A phenylalanine on a helix of the transcriptional regulator MraZ, from Mycoplasmatota, lies at the heart of the site considered here, among leucines, isoleucines and other aromatic residues edged by polar groups. The binder set against it is a helical miniprotein of 64 residues. All structures and outcomes are computed rather than measured, so every statement about binding is a prediction drawn from a modelled interface.

The target sequence is: MFGLVERKLDDKKRIILPSSLRDGLGSCFYLTLGFDGNAELRSKAEFEKYTSFIENLNMFDRNSRILRREILGKAVEIVLDSQARFIVPKNILDALSIQKEVVFIPVGSSVELWSKEKYDEYNSSYGADEIANIAQSLSGGNK

The starting binder sequence is: GLSLEEQFEEFLLSIMRQAGRELPLDMAYHIARIFAKYNPGFKPTKEEFLAAYERVKERYEAEQ

Folding the sequences together gives this model.
């Protein structure tokens, strides 16, 4: 069984954090945009480890300031309310194409967050149909 | 003149030097995306990025 957990946005764009993830993430954690149209959730400790290199950068260096802005300035601090809910900011809803349903996927040092639709689309691209398409492409190249 | 790939490698190596350590692959990839944003002609394949990352790690390790 995968550790995948589904949730729905409520009318105020809030999501209940699954109870299985609360000890690992804590009541205050960080969200960054991922590379596959998803987001990554990291506990404060994991986020500090992920970004710790920035502390040693020379702030008079323009490239160092760019990295700080692009990495730290675009991270979203999430604070759970008393019912373990958090608001998903509009820019994150848009970037992830979240309509109603989301999926949480624990992946070690972080938890991935996906729209249900985008996850199903991504997951199906590695299924039997994708393998068949790759095989057809390889066969078409043979002489 | 340095190619964009060589410029990226110098950029990543500079960050590792300032940080005093190698960066993990996921952060190096994040930095590559930032570099590409500011250098539109920089469009490495995944294999090209991985090769560049390994070269930078080797250069950083050799300096230690």

The binder's first two helices cover target Phe53, Leu57 and Leu67, with the second extending to target Phe35, Tyr50 and Glu70. Each design is compared with the parent sequence, meaning the best found up to that point.

The first design changes binder Ala19 to Pro in helix 1, and Asp26 to Tyr and Met27 to Asp in helix 2. Ala19 touches target Phe53 and Asn56, Asp26 meets target Tyr50, and Met27 lies against target Tyr50, Phe53 and Ile71. The predicted effect on binding is negative. No reliable pose emerges; proline may distort the helix and aspartate may be poorly suited to a hydrophobic patch, but their effects cannot be separated.

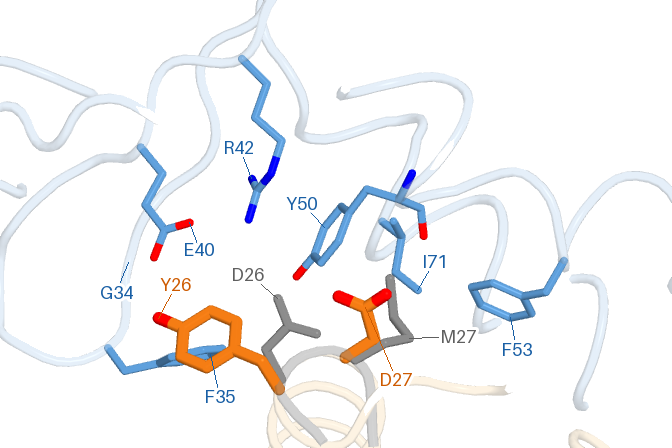
Binder Met27 to Asp and Asp26 to Tyr, laid onto the parent pose near target Tyr50, Phe53 and Ile71, with old side chains gray, new ones orange and target residues blue. The close-ups each come from a single predicted structure, whose polar contacts are dashed; the text follows the consensus of the predictions, so the two can differ.

Within helix 2, the next design changes His30 to Phe, Arg33 to Tyr and Tyr38 to Trp. His30 and Arg33 rest on target Phe35, His30 also hydrogen-bonds to target Tyr50, and Tyr38 touches target Ile66 while bonding to Arg69 and Glu70. Once these substitutions are made, the modelled interaction is severely undermined. The binder cannot be placed with confidence, perhaps because the new rings disrupt both packing and hydrogen bonding.

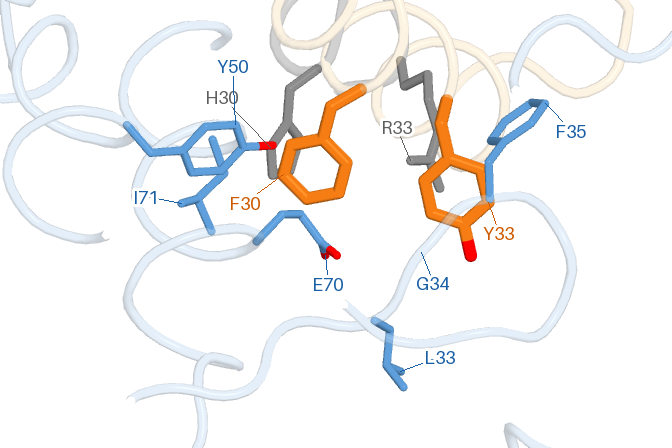
Binder His30 to Phe and Arg33 to Tyr, near target Phe35, Tyr50 and Glu70.

Binder Ile15, which reaches from helix 1 to target Phe53, Leu57 and Leu67, is changed to Val. With this substitution, the binder is expected to bind about equally well. Valine retains only the Phe53 contact, suggesting that the full reach of isoleucine is dispensable.

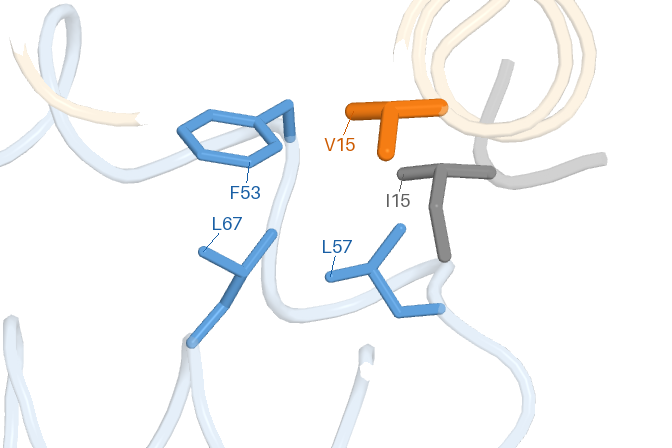
Binder Ile15 to Val, with target Phe53, Leu57 and Leu67.

Another design in helix 2 combines Ile31 to Arg, Arg33 to Gly and Lys37 to Tyr. Ile31 sits against target Phe53 and Leu67, Arg33 against target Phe35, and Lys37 forms a salt bridge with target Glu70. With these in place, predicted binding is far worse. No dependable pose is found. Burying a charge at position 31 is a plausible cause, although glycine could also loosen the helix.

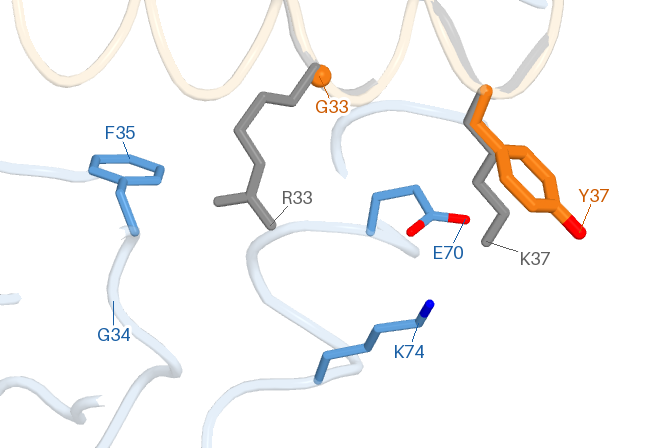
Binder Lys37 to Tyr and Arg33 to Gly, laid onto the parent pose near target Phe35, Glu70 and Lys74.

Binder His30 to Trp alters only the residue that contacts target Phe35 and Tyr50. The computed effect on binding is neutral. Tryptophan spreads across target Thr32, Phe35, Tyr50 and Ile71, and binder Asp26 and the Met27 backbone take over hydrogen bonding to Tyr50. These gains may be offset as binder Ile15 parts from target Leu67, and Met27 from target Ile71.

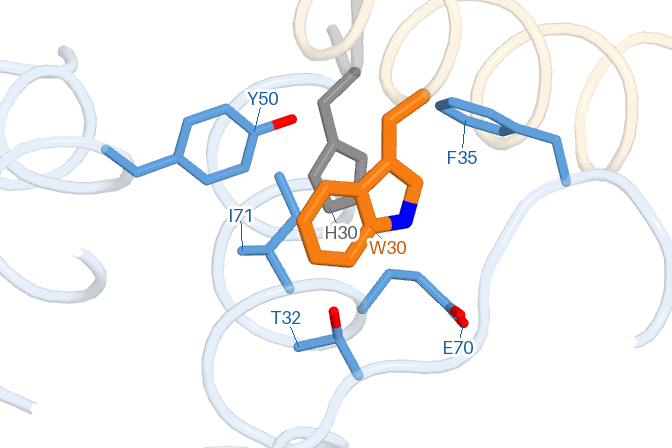
Binder His30 to Trp, among target Thr32, Phe35, Tyr50 and Ile71.

Binder Phe11 to Val, Arg21 to Tyr and His30 to Phe are then made together. Phe11, in helix 1, touches target Asn63 and Leu67; Arg21, in the following loop, meets target Ser52 and Phe53; and His30 meets target Phe35 and Tyr50. After these substitutions, the predicted interaction is weakened. Without a trustworthy pose, the contacts cannot show which is responsible.

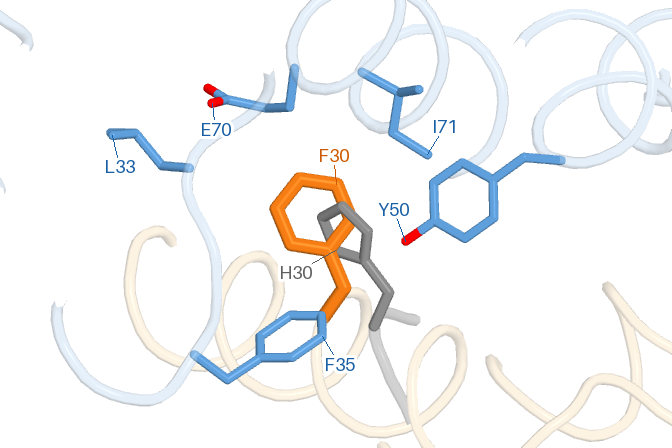
Binder His30 to Phe, near target Leu33, Phe35 and Tyr50.

Binder Arg21 to Glu reverses the charge of the loop residue that hydrogen-bonds to target Ser52 and leans on Phe53. If this substitution is made, the binder is predicted to bind better. Glutamate only grazes those residues, while binder His30 gains contact with target Ile71. The contacts explain little, though a negative charge may be better suited to nearby target Lys49. Glu21 enters the parent sequence.

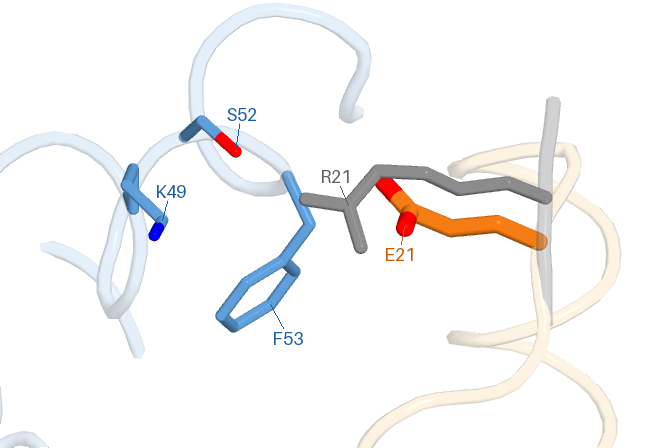
Binder Arg21 to Glu, with target Lys49, Ser52 and Phe53.

The next design changes binder Ile15 to Thr, Asp26 to Ser and His30 to Gln. In the current parent, Ile15 touches target Phe53, Leu57 and Leu67; Asp26 pairs with target Arg42 and rests on Tyr50; and His30 bonds to target Tyr50 and touches Ile71. With all three in place, modelled binding is far better.

Thr15 still meets target Phe53 and Leu67. Ser26 hydrogen-bonds to target Tyr50 through side chain and backbone, joined by the backbone of binder Met27, while Gln30 touches target Thr32 and bonds to the backbone of target Leu33. Binder Tyr29 and Lys46 also reach target Gly34 and Phe35, respectively. The new hydrogen bonds may seat helix 2 more closely, outweighing the lost salt bridge, but no single substitution can take the credit. All three are carried forward.

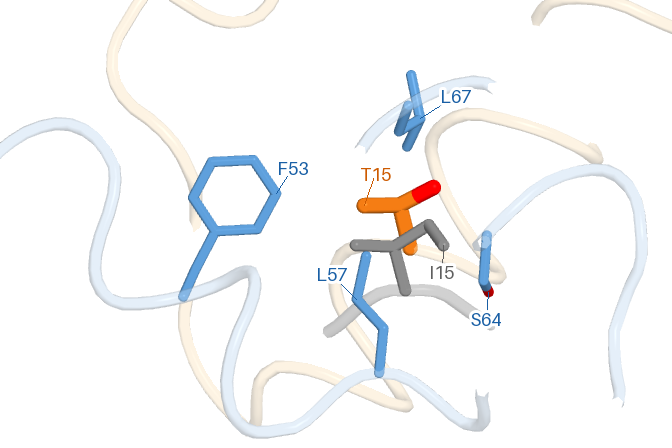
Binder Ile15 to Thr, with target Phe53, Leu57, Ser64 and Leu67.

Binder Phe11, whose ring covers target Asn63 and Leu67, is changed to Ile. The predicted effect on binding is strongly negative. The model yields no convincing pose, suggesting that a shorter, branched side chain cannot replace the ring, which also fits the earlier design containing Val11.

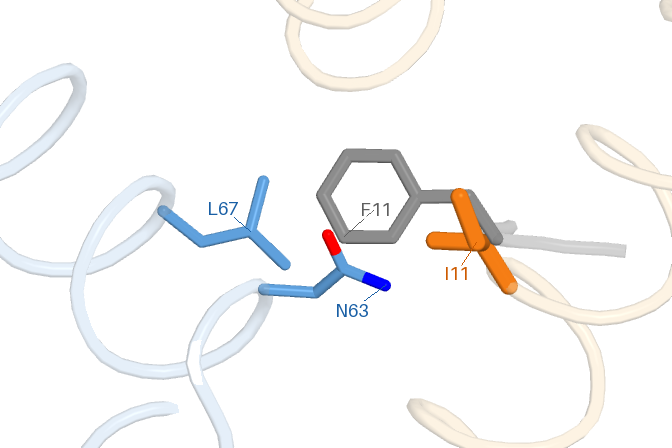
Binder Phe11 to Ile, beside target Asn63 and Leu67.

Binder Ser26 to Tyr is combined with Lys46 to Glu and Glu58 to Leu, both in helix 3. Ser26 bonds to target Tyr50, Lys46 lies on target Phe35 and pairs with Asp36, and Glu58 has no lasting contact. Once these substitutions are made, the computed interaction is greatly weakened. The binder shifts, Tyr26 touches target Tyr50 without hydrogen bonds, and Glu46 disengages. Either the lost bonds or repulsion from target Asp36 could contribute.

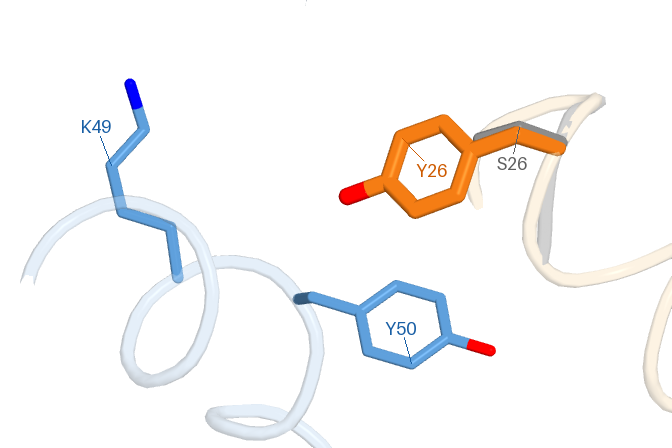
Binder Ser26 to Tyr near target Lys49 and Tyr50, with the parent binder laid onto the new pose.

Binder Glu61 to Asp shortens a helix 3 residue that makes no persistent contact with the target. The resulting binder is expected to bind about as well as the parent. Aspartate likewise finds no steady partner, as might be anticipated for a conservative change outside the interface.

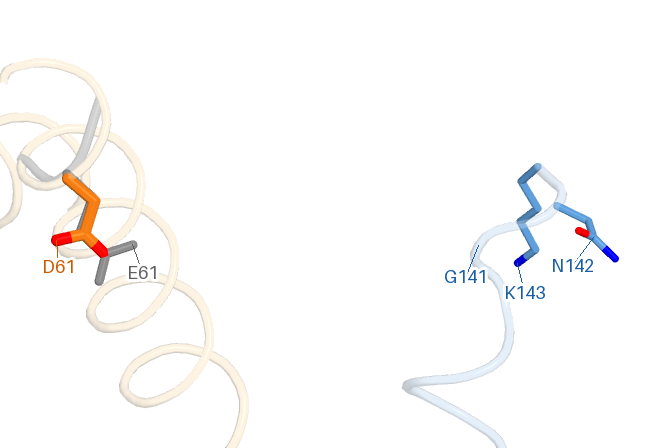
Binder Glu61 to Asp, with target Gly141, Asn142 and Lys143.

In helix 1, binder Gln18 is changed to Leu. The glutamine lies along target Leu57 and hydrogen-bonds to target Asp61, Ser64 and the Asn58 backbone. With leucine in place, predicted binding is worse. Only the Leu57 contact survives, and binder Lys46 also loses its salt bridge with target Asp36. Hydrophobic contact apparently cannot make up for the amide's hydrogen bonds.

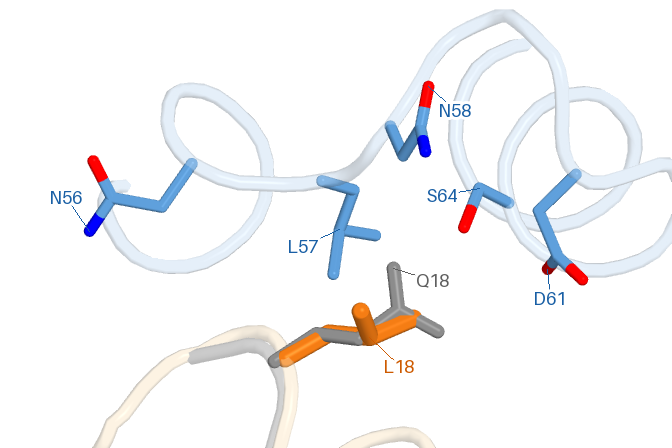
Binder Gln18 to Leu, with target Leu57, Asn58, Asp61 and Ser64.

Binder Gln18 to Asn keeps the amide that bonds to target Asn58, Asp61 and Ser64, on a side chain one carbon shorter. The modelled effect on binding is strongly negative. No reliable pose remains. Together with the leucine result, this suggests that the position needs both a polar group and the length to deliver it.

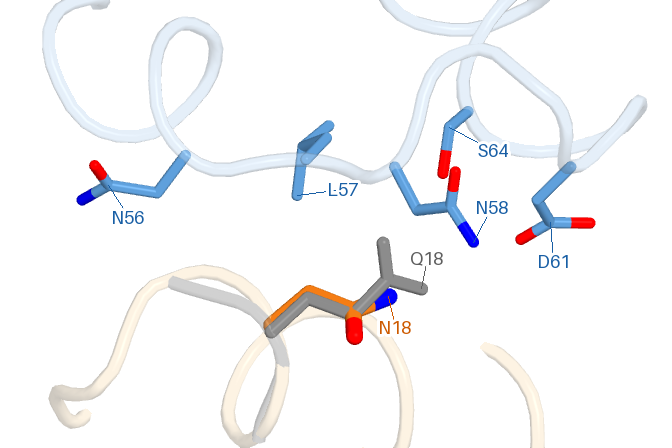
Binder Gln18 to Asn, laid onto the parent pose near target Asn58, Asp61 and Ser64.

Binder Lys37 to Asn removes a helix 2 charge that pairs with target Glu70 but also lies near target Lys74. After this substitution, the predicted interaction is about as strong as in the parent. Asparagine makes no stable contact, so the loss of attraction may be balanced by relief from repulsion.

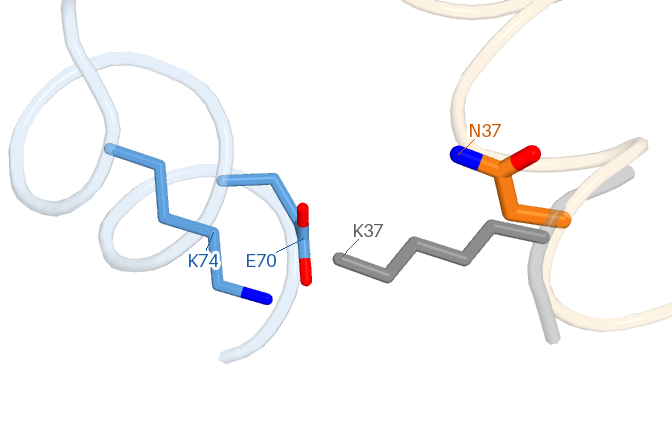
Binder Lys37 to Asn, with target Glu70 and Lys74.

Binder Lys46, which links helix 3 to target Phe35 and Asp36, is changed to Pro. If this substitution is made, the binder is predicted to bind far worse. Proline keeps neither contact and the pose moves, separating binder Thr15 from target Leu67 and breaking the bonds from binder Gln18 to target Asp61 and Ser64. Loss of the lysine probably matters, though proline may also disturb the backbone.

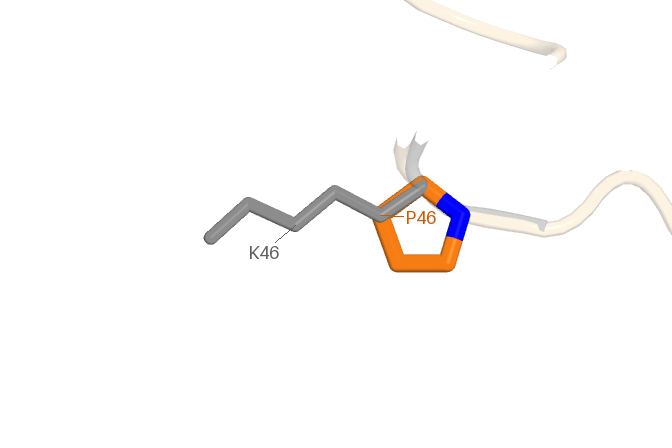
Binder Lys46 to Pro, with the parent binder laid onto the new pose and no target residue near enough to draw.

Binder Lys37 to Arg retains the positive charge beside target Glu70 and Lys74. With arginine in place, computed binding is about the same. The salt bridge to Glu70 persists, but since asparagine does as well without it, the pairing seems to bring little net benefit.

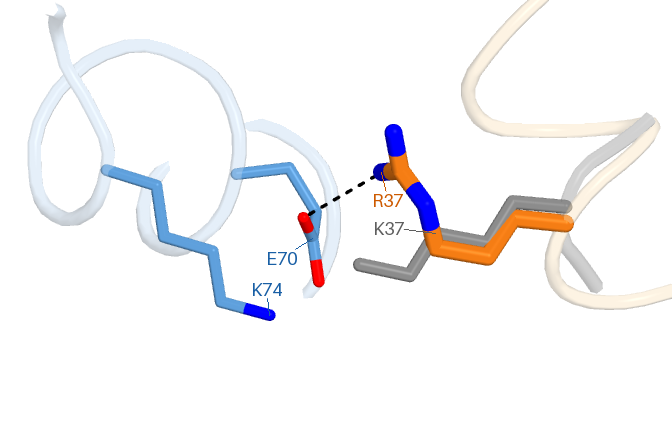
Binder Lys37 to Arg, with target Glu70 and Lys74.

A further design changes binder Leu23 to Phe, Lys46 to Glu and Leu50 to Gln. Leu23 touches target Phe53 from the loop, while Lys46 and Leu50 meet target Phe35 from helix 3, the lysine also pairing with target Asp36. The predicted effect on binding is strongly negative. Phe23 stays on target Phe53, but Glu46, Gln50 and binder Phe49 all lack contact with target Phe35. Release of helix 3 is a likely explanation, although the substitutions are not tested separately.

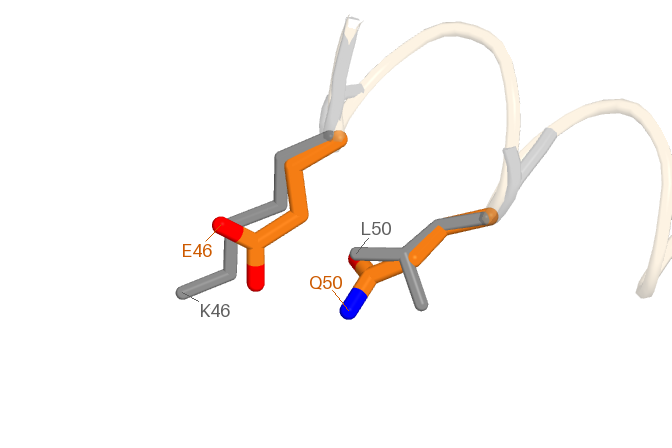
Binder Lys46 to Glu and Leu50 to Gln, with the parent binder laid onto the new pose and no target residue near enough to draw.

The best design overall carries Arg21 to Glu, Ile15 to Thr, Asp26 to Ser and His30 to Gln. Its interface is modelled with confidence, and it is predicted to bind far better than the starting binder.

Its sequence is: GLSLEEQFEEFLLSTMRQAGEELPLSMAYQIARIFAKYNPGFKPTKEEFLAAYERVKERYEAEQ

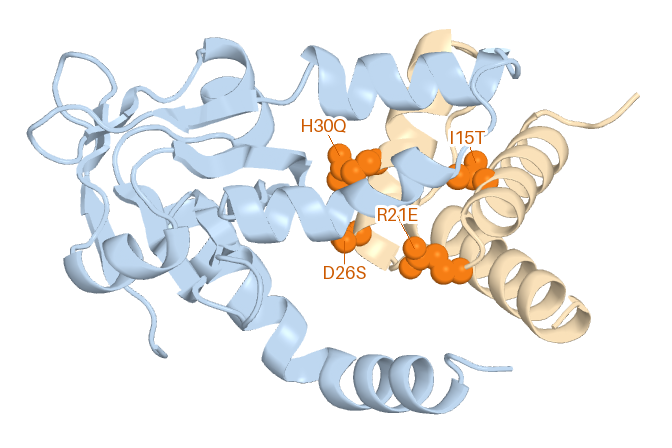
The whole final complex, with the target pale blue, the binder pale orange and side chains that differ from the start as orange spheres.

The predictions favor a binder that covers the hydrophobic center of this site and places hydrogen bonds precisely around it. Binder Phe11, Leu23, Met27, Ile31 and Ile34 cover target Phe53, Leu67 and Ile71, with an aromatic ring preferred at position 11. Binder position 18 calls for the length and amide of glutamine. Ser26 and Gln30, favored as a set with Thr15, supply polar partners for target Tyr50 and the Leu33 backbone, and glutamate is preferred to arginine at binder position 21. In helix 3, the models favor lysine at position 46 beside target Asp36, with hydrophobic binder Phe49 and Leu50 against target Phe35.

Binder positions 15, 37 and 61 tolerate the replacements tried. The predictions argue most directly against a smaller branched residue at binder position 11, a shorter or nonpolar one at 18, and proline at 46. Less directly, the combined substitutions caution against charges at 27 and 31, tyrosine at 26, phenylalanine at 30, and an acidic residue at 46 facing the target's aspartate.